The target is a GK1464-like domain-containing protein from Bacillaceae.

Target sequence: MEYLSRNEILNELQTSLPEYIEKFDLDSIGIFEEHGEGDRYYLGYTVSKDEKTYHIHLPYTKSEEGSLTPLGNEWTVETDEPNNEDRRGFDSLESVFEQI

Starting minibinder: RRLRSAYSEDFLAAARLPIGRSRTFEVDGRRVEVRAVEIDGRRFYEIRVGDRTFFLFRLPEFGRRAVESVLRR

This is the structural model for those sequences.
């Protein structure tokens, strides 16, 4: 299991932003970060497409020193819907972008 | 009846921030802080609201939409 700093993960996420806009015809893309309960932490992307906003993220655990350890490869999508239900079960970011 | 413009004075002012500086304001009663930051030589707008943070390439429209999506939850 690899230890990654927050900055290392942010650097990885930011390198792909222009590619995803072009490949998936997104209106805009940025990085998403959320502090969860306990040691949970979520990182990924915020995207705008067709006047809707999505937050797309992977879960991490955060150590007391602030290092992040991935918990899995399953992406969660928060959709621009009134009911607040997240979609889960995406095994790749590309599958998320193809469905939004 | 027209949709509100994506541009607001606060997000427009934030778009002009120097790297390292921030602007704090309220949207629908929620505290929002926008800071201009640099990640690996690229300029971002770091927007914090509650436990969520967004790093966006540009403002004001995308910033407003991102914050509004948090407020709708």
């Amino acid at each position: 299991m690899e230890y990654l700093s927050r900055n290392e993960i942010l650097n990885e996420l930011q390198t792909s932003l222009p590619e995803y806009i072009e490949k998936f015809d997104l209106d805009s893309i940025g990085i998403f970060e959320e502090h969860g309960e306990g040691d949970r932490y979520y990182l990924g992307y915020t995207v705008s497409k067709d006047e809707k906003t999505y937050h797309i993220h992977l879960p991490y655990t955060k150590s007391e020193e602030g290092s992040l350890t991935p918990l899995g490869n399953e992406w969660t999508v928060e959709t621009d819907e009134p009911n607040n239900e997240d979609r889960r079960g995406f095994d790749s970011l590309e599958s998320v972008f193809e469905q939004i | 009846r027209r949709l509100r413009s994506a541009y607001s004075e606060d997000f427009l002012a934030a778009a002009r921030l120097p790297i390292g500086r921030s602007r704090t304001f309220e949207v629908d009663g929620r505290r929002v802080e926008v800071r201009a930051v640099e990640i690996d030589g690229r300029r971002f707008y770091e927007i914090r609201v509650g436990d969520r943070t967004f790093f966006l390439f540009r403002l004001p429209e995308f910033g407003r939409r991102a914050v509004e999506s948090v407020l709708r939850r």

All structures and effects on binding described here come from computation, not measurement.

The first design makes four edits to the starting binder: Glu46 to Arg, Asp51 to Asn, Phe55 to Tyr and Pro60 to Val. Computed binding goes up. On the binder's fourth strand, Tyr55 keeps the backbone pairing with target Ile31, and its hydroxyl adds a hydrogen bond to target Arg6. Loop residue Asn51 stays paired with target His35 and gains further hydrogen bonding and packing there. Arg46 and Val60 make no lasting contact. No edit can be credited alone, and all four carry forward in the reference, the best design so far, on which each new design is built and judged.

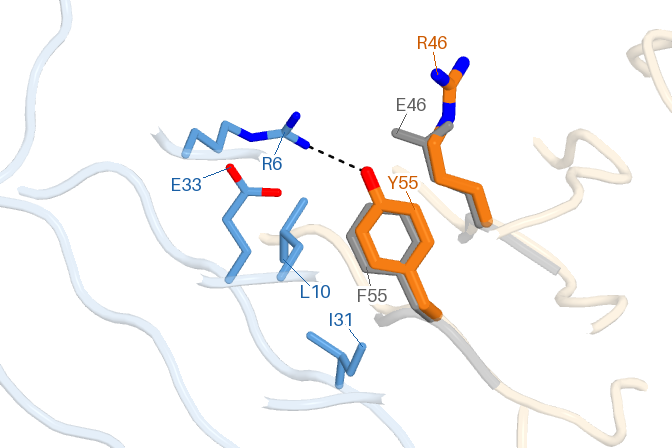
Phe55 to Tyr and Glu46 to Arg, with old side chains gray, new ones orange, and target Arg6, Leu10, Ile31 and Glu33 blue. In every panel, a dashed line is a polar contact in that particular model; the text counts only contacts that most of the models share.

With Asp40 to Lys, Phe44 to Tyr, Asn51 to Asp and Arg58 to Tyr, computed binding goes down sharply. Binder positions 40 and 42 lose hydrogen bonds to target Gln14, and loop position 58 loses those to target Asp27 and Ser28. On the third strand, Tyr44 bonds to Gln14 but gives up packing on target Leu17. Any of these losses could contribute.

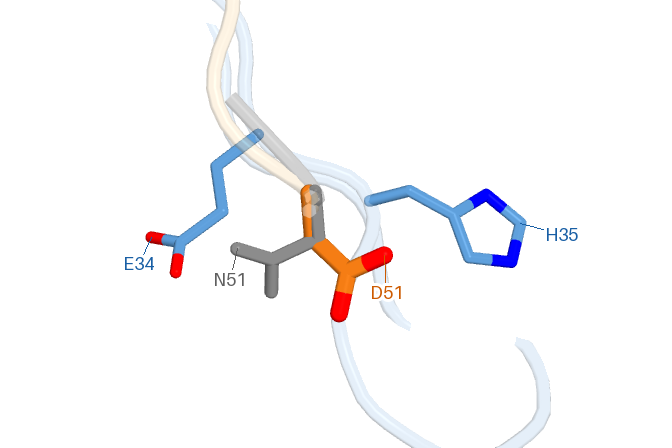
Asn51 to Asp, beside target Glu34 and His35.

Phe62 to Asp and Ser69 to Glu, both on the second helix, leave computed binding about the same. The phenyl ring covers target Ser28, Ile29 and Thr46 through Ser48, whereas aspartate only grazes Ser28. Glu69 keeps a hydrogen bond to target His55 but lies near the like charge of target Asp80. The contacts do not explain why this costs so little. The reference stays.

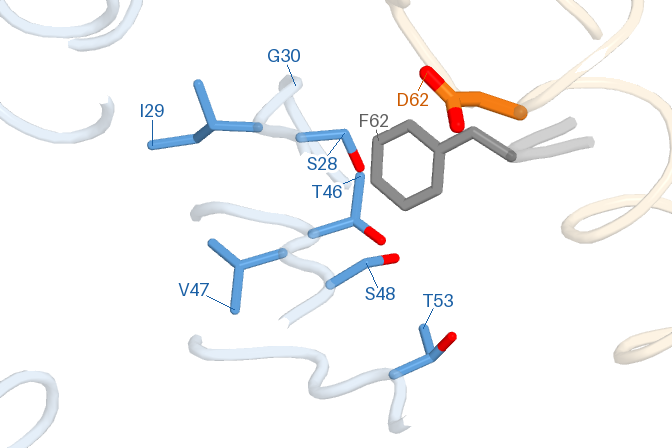
Phe62 to Asp, with target Ser28, Ile29 and Thr46 through Ser48.

The next design combines Arg52 to Asn, Thr53 to Lys, Arg58 to Leu and Arg73 to Tyr. Computed binding drops steeply, and the binder cannot be placed reliably. In the reference, Arg52 forms salt bridges with target Glu34 and Glu78, and Arg73 with target Glu78 and Asp86. Removing positive charge from this acidic surface is a plausible cause.

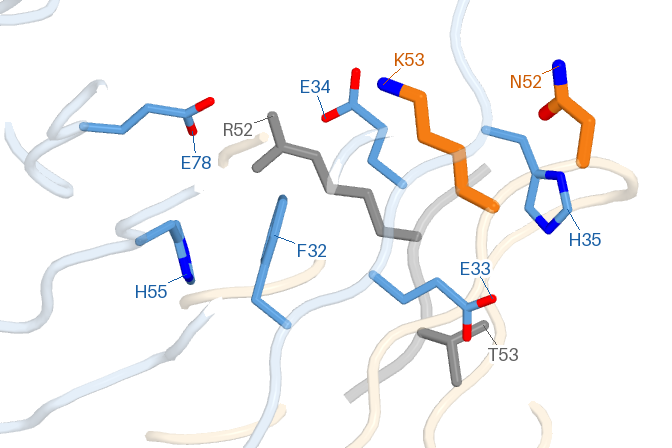
Arg52 to Asn and Thr53 to Lys, laid onto the reference pose near target Phe32, Glu33, Glu34 and Glu78.

Ile39 to Lys, Arg42 to Lys, Arg52 to Tyr and Arg65 to Glu send computed binding far down. Tyr52 still rests against target Phe32 and Glu34 but cannot form salt bridges, and Lys42 lacks arginine's hold on target Gln14 and Pro18. New hydrogen bonds, from Lys39 to target Asn11 and Glu65 to target Thr53, apparently do not compensate.

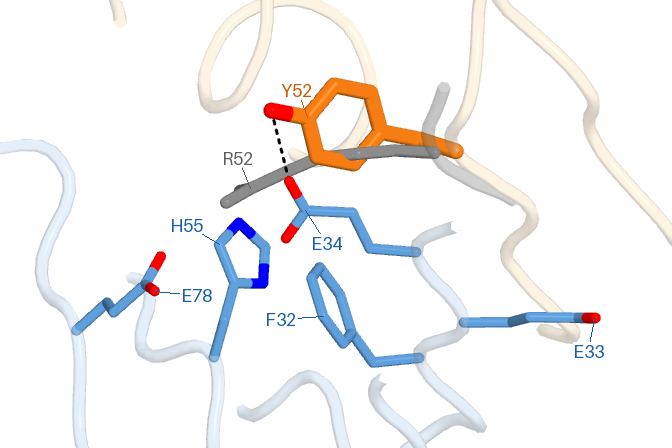
Arg52 to Tyr, among target Phe32, Glu34 and Glu78.

After the edits Arg48 to Pro and Arg65 to Glu, computed binding goes down. Pro48 removes a positive charge near target Arg6, but proline lacks a backbone NH and may disturb the binder's third strand. On the second helix, Glu65 loses arginine's hydrogen bond to the backbone of target Glu51. Either edit could be responsible.

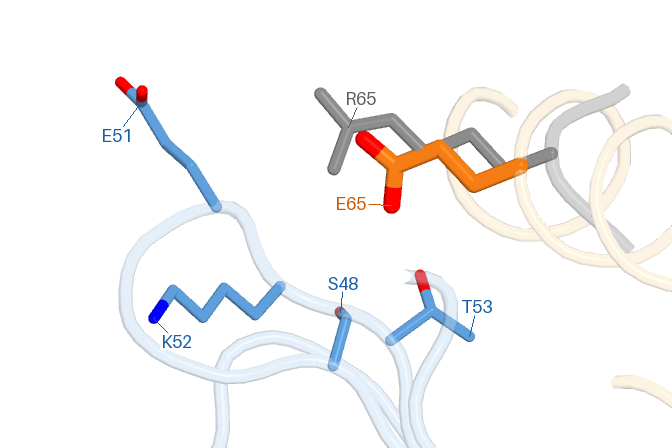
Arg65 to Glu, near target Ser48, Glu51 and Thr53.

Pairing Phe54 to Thr with Phe62 to Leu lowers computed binding. Phe54, on the fourth strand, lies against target Phe32, Thr46 and His55; threonine reaches only Thr46, though it adds a hydrogen bond. Leu62 retains only target Ser28. Since losing the ring at 62 is tolerated in the aspartate design, the ring at 54 seems the more important.

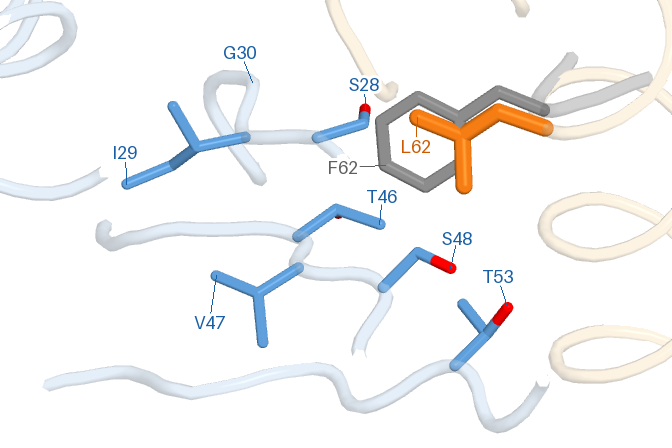
Phe62 to Leu, with target Ser28, Ile29 and Thr46 through Ser48.

With Arg48 to Lys and Thr53 to Tyr, computed binding is essentially unchanged, and neither edit is kept. Lys48 no longer sits close to target Arg6. Tyr53 preserves the backbone pairing with target Glu33 and extends its packing to target His35. Strand pairing uses main-chain atoms, which may be why a larger side chain is tolerated.

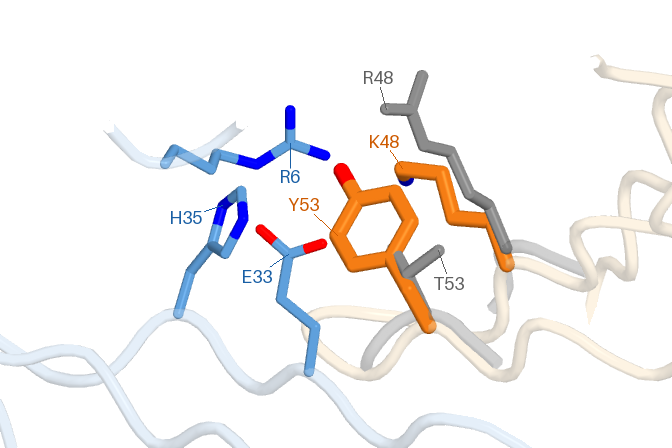
Thr53 to Tyr and Arg48 to Lys, with target Arg6, Glu33 and His35.

On the second helix, Arg65 to Tyr and Ser69 to Thr bring computed binding down a long way. Tyr65 loses the bond to the backbone of target Glu51 and only brushes target Thr53. Thr69 touches target His55 and Asp80 but lacks serine's hydrogen bond to His55. Packing appears to be a poor substitute for these polar contacts.

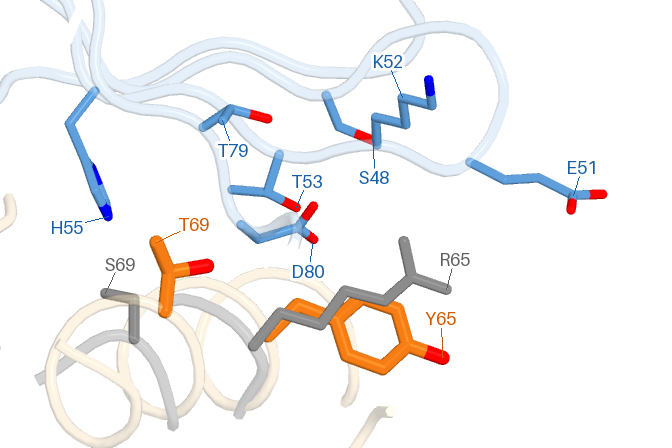
Ser69 to Thr and Arg65 to Tyr, with target Glu51, Thr53, His55 and Asp80.

Another design carries Asp40 to Tyr, Arg42 to Met, Arg52 to Gly and Thr53 to Asn. Computed binding falls heavily, with no trustworthy pose from which to read new contacts. The edits remove side chains that bond to target Gln14 and pair with target Glu34 and Glu78. Flexible glycine may also loosen the fourth strand.

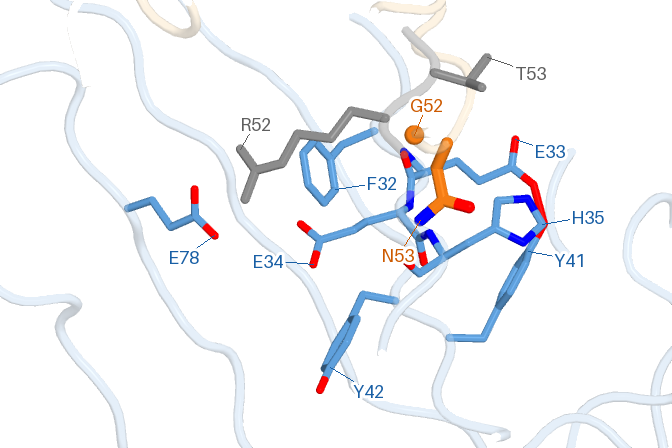
Thr53 to Asn and Arg52 to Gly, laid onto the reference pose near target Phe32 through His35 and Glu78.

Arg52 to Lys with Tyr55 to Met takes computed binding down. Lys52 keeps the salt bridge to target Glu34 but not to Glu78, suggesting that arginine's broader charged group spans the pair better. Met55 stays paired with target Ile31 but loses the bond to target Arg6. Binder Arg42 also lets go of target Gln14 and Pro18, so the cause is uncertain.

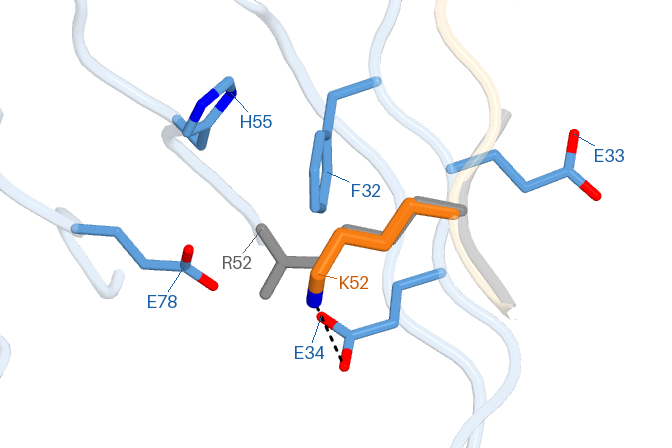
Arg52 to Lys, among target Phe32, Glu34 and Glu78.

Given Asn51 to Asp, Tyr55 to Phe, Arg58 to Gln and Ala66 to Val, computed binding holds roughly level. Backbone pairing with target His35 and Ile31 survives, while the side-chain hydrogen bonds from binder positions 51, 55 and 58 disappear. Either those bonds matter little, or new packing of Val66 against target Thr46 offsets them. The reference is retained.

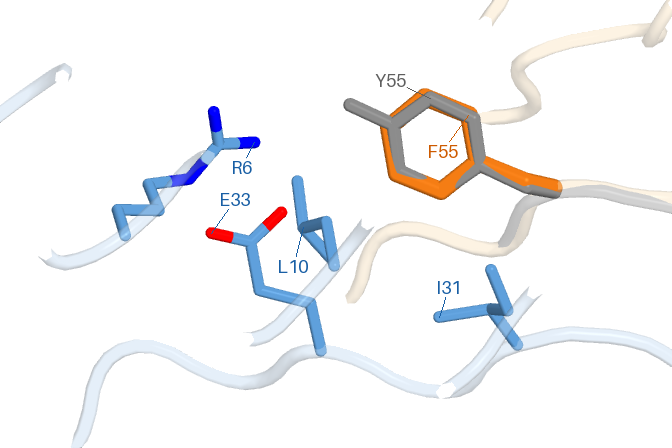
Tyr55 to Phe, with target Arg6, Leu10, Ile31 and Glu33.

Arg2 to Lys, Phe44 to Gln, Thr53 to Asn and Tyr55 to Asn drive computed binding far down. The binder adopts a different pose, with Asn53 pairing with target Asp27 and Ile29 instead of Glu33. Gln44 loses target Leu17, and position 2 remains out of contact. The aromatic rings at 44 and 55 may help hold the strand in register.

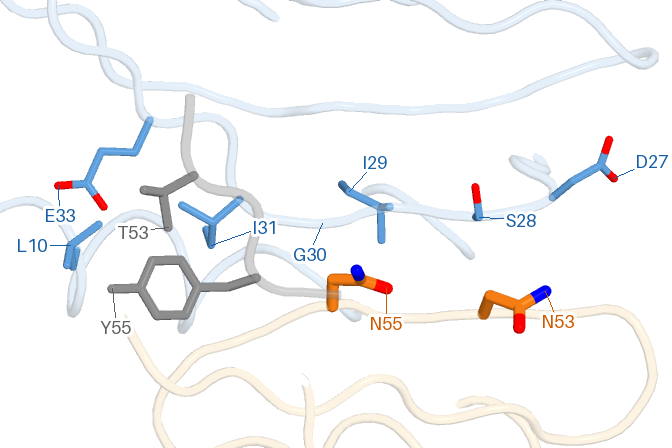
Tyr55 to Asn and Thr53 to Asn, with target Leu10, Asp27 through Ile31 and Glu33.

With Arg43 to Pro on the third strand and Arg64 to Ile on the second helix, computed binding goes up. Neither position has a stable contact with the target before or after, so contacts do not explain the gain; an effect on the binder's own shape is possible. This design becomes the reference.

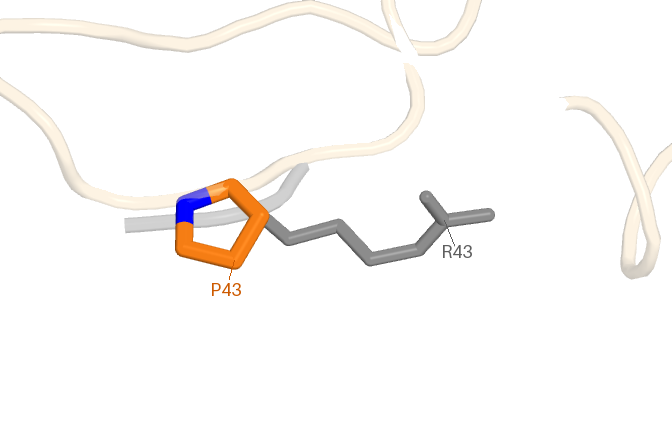
Arg43 to Pro, with no target residue near enough to draw.

Asn51 to Tyr and Phe54 to Tyr push computed binding sharply down. Tyr51 keeps only the backbone pairing with target His35. Tyr54 retains the ring's packing and adds a hydrogen bond to target His55, but binder Ser69 stops packing there and binder Arg65 loses its bond to target Glu51. The added hydroxyl may unsettle the neighbouring helix, though the edit at 51 could also be responsible.

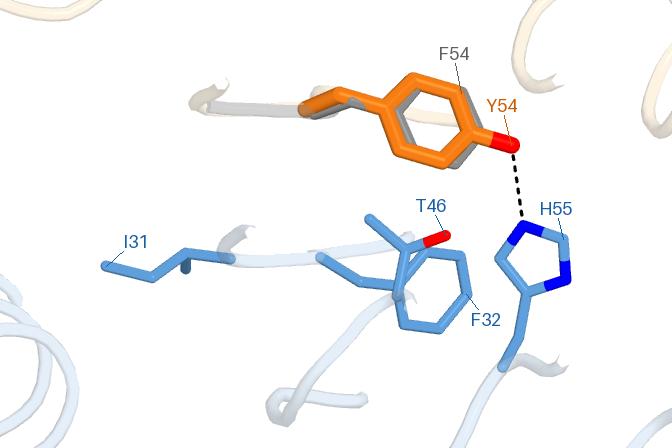
Phe54 to Tyr, among target Phe32, Thr46 and His55.

The next design has Phe11 to Leu, Asp40 to Asn, Pro43 to Arg and Ile64 to Arg. Computed binding goes down. Position 40 still only skims target Asn11 and Gln14, and the other three stay out of steady contact. The drop comes despite a salt bridge gained between binder Arg73 and target Asp86, and is consistent with undoing the edits at 43 and 64.

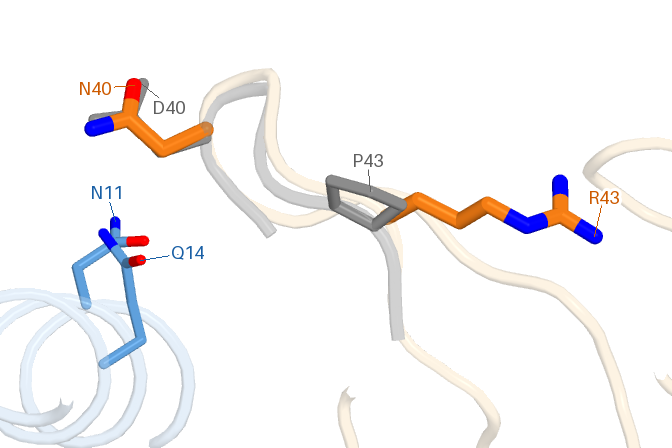
Asp40 to Asn and Pro43 to Arg, with target Asn11 and Gln14.

Glu26 to Leu and Thr53 to Ser make little difference to computed binding and are not kept. Position 26, on the first strand, does not engage the target. Ser53 loses threonine's packing against target Glu33 but preserves the backbone pairing, again suggesting that the main chain matters most here.

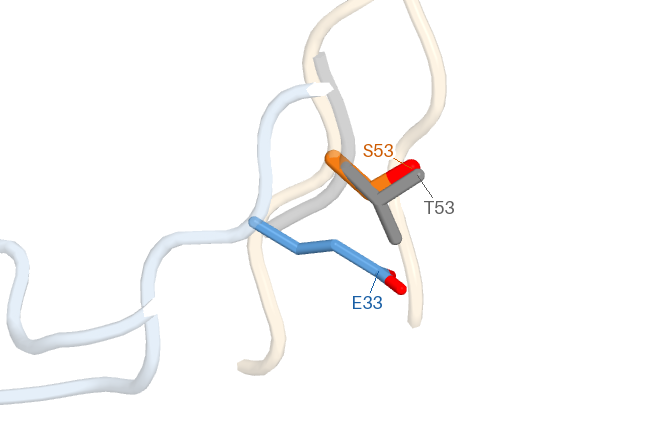
Thr53 to Ser, beside target Glu33.

After Arg42 to Ala and Phe62 to Met, computed binding is lower. Alanine cannot reproduce arginine's hydrogen bonds to target Gln14 or its packing against target Pro18, and Met62 keeps only target Ser28. Given the earlier tolerance of aspartate at 62, losing Arg42 is the likelier cause, although it is never tested alone.

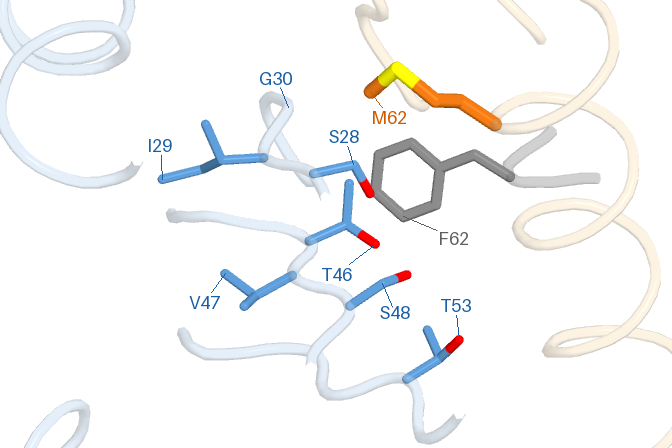
Phe62 to Met, with target Ser28, Ile29 and Thr46 through Ser48.

The best design overall carries Arg43 to Pro, Glu46 to Arg, Asp51 to Asn, Phe55 to Tyr, Pro60 to Val and Arg64 to Ile. Its computed binding is far above that of the start, and its interface is predicted with confidence.

Final sequence: RRLRSAYSEDFLAAARLPIGRSRTFEVDGRRVEVRAVEIDGRPFYRIRVGNRTFYLFRLVEFGIRAVESVLRR

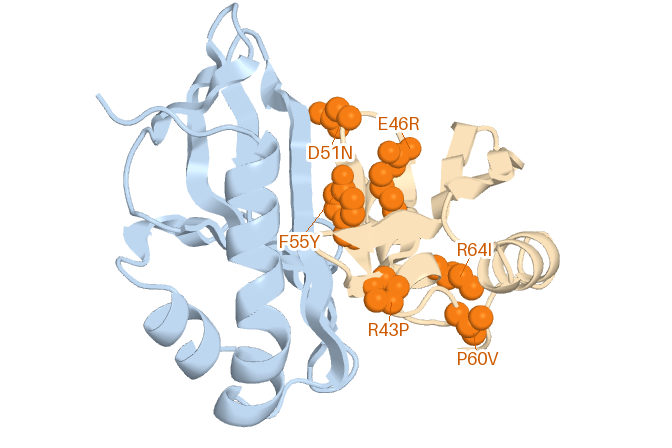
The final complex, with the target pale blue, the binder pale orange and side chains that differ from the start as orange spheres.

The predictions favor a binder whose positions 51, 53 and 55 pair through the backbone with target His35, Glu33 and Ile31. Along that stretch they favor arginine at 52 for target Glu34 and Glu78, phenylalanine at 54 against target Phe32, Thr46 and His55, and an aromatic ring at 55, while 53 accepts threonine, serine or tyrosine. On one flank, binder Arg42 and Phe44 meet the target helix at Gln14, Leu17 and Pro18. On the other, binder Arg65 and Ser69 supply hydrogen bonds to target Glu51 and His55. Binder Phe62 packs broadly but may be replaceable, and the pair Pro43 and Ile64 is favored without steady target contact.

Because every design combines edits, these preferences are inferences. The predictions disfavor designs that remove the arginines at 42, 52 or 65, replace the rings at 44 and 55 with polar amides, or shrink or hydroxylate the ring at 54.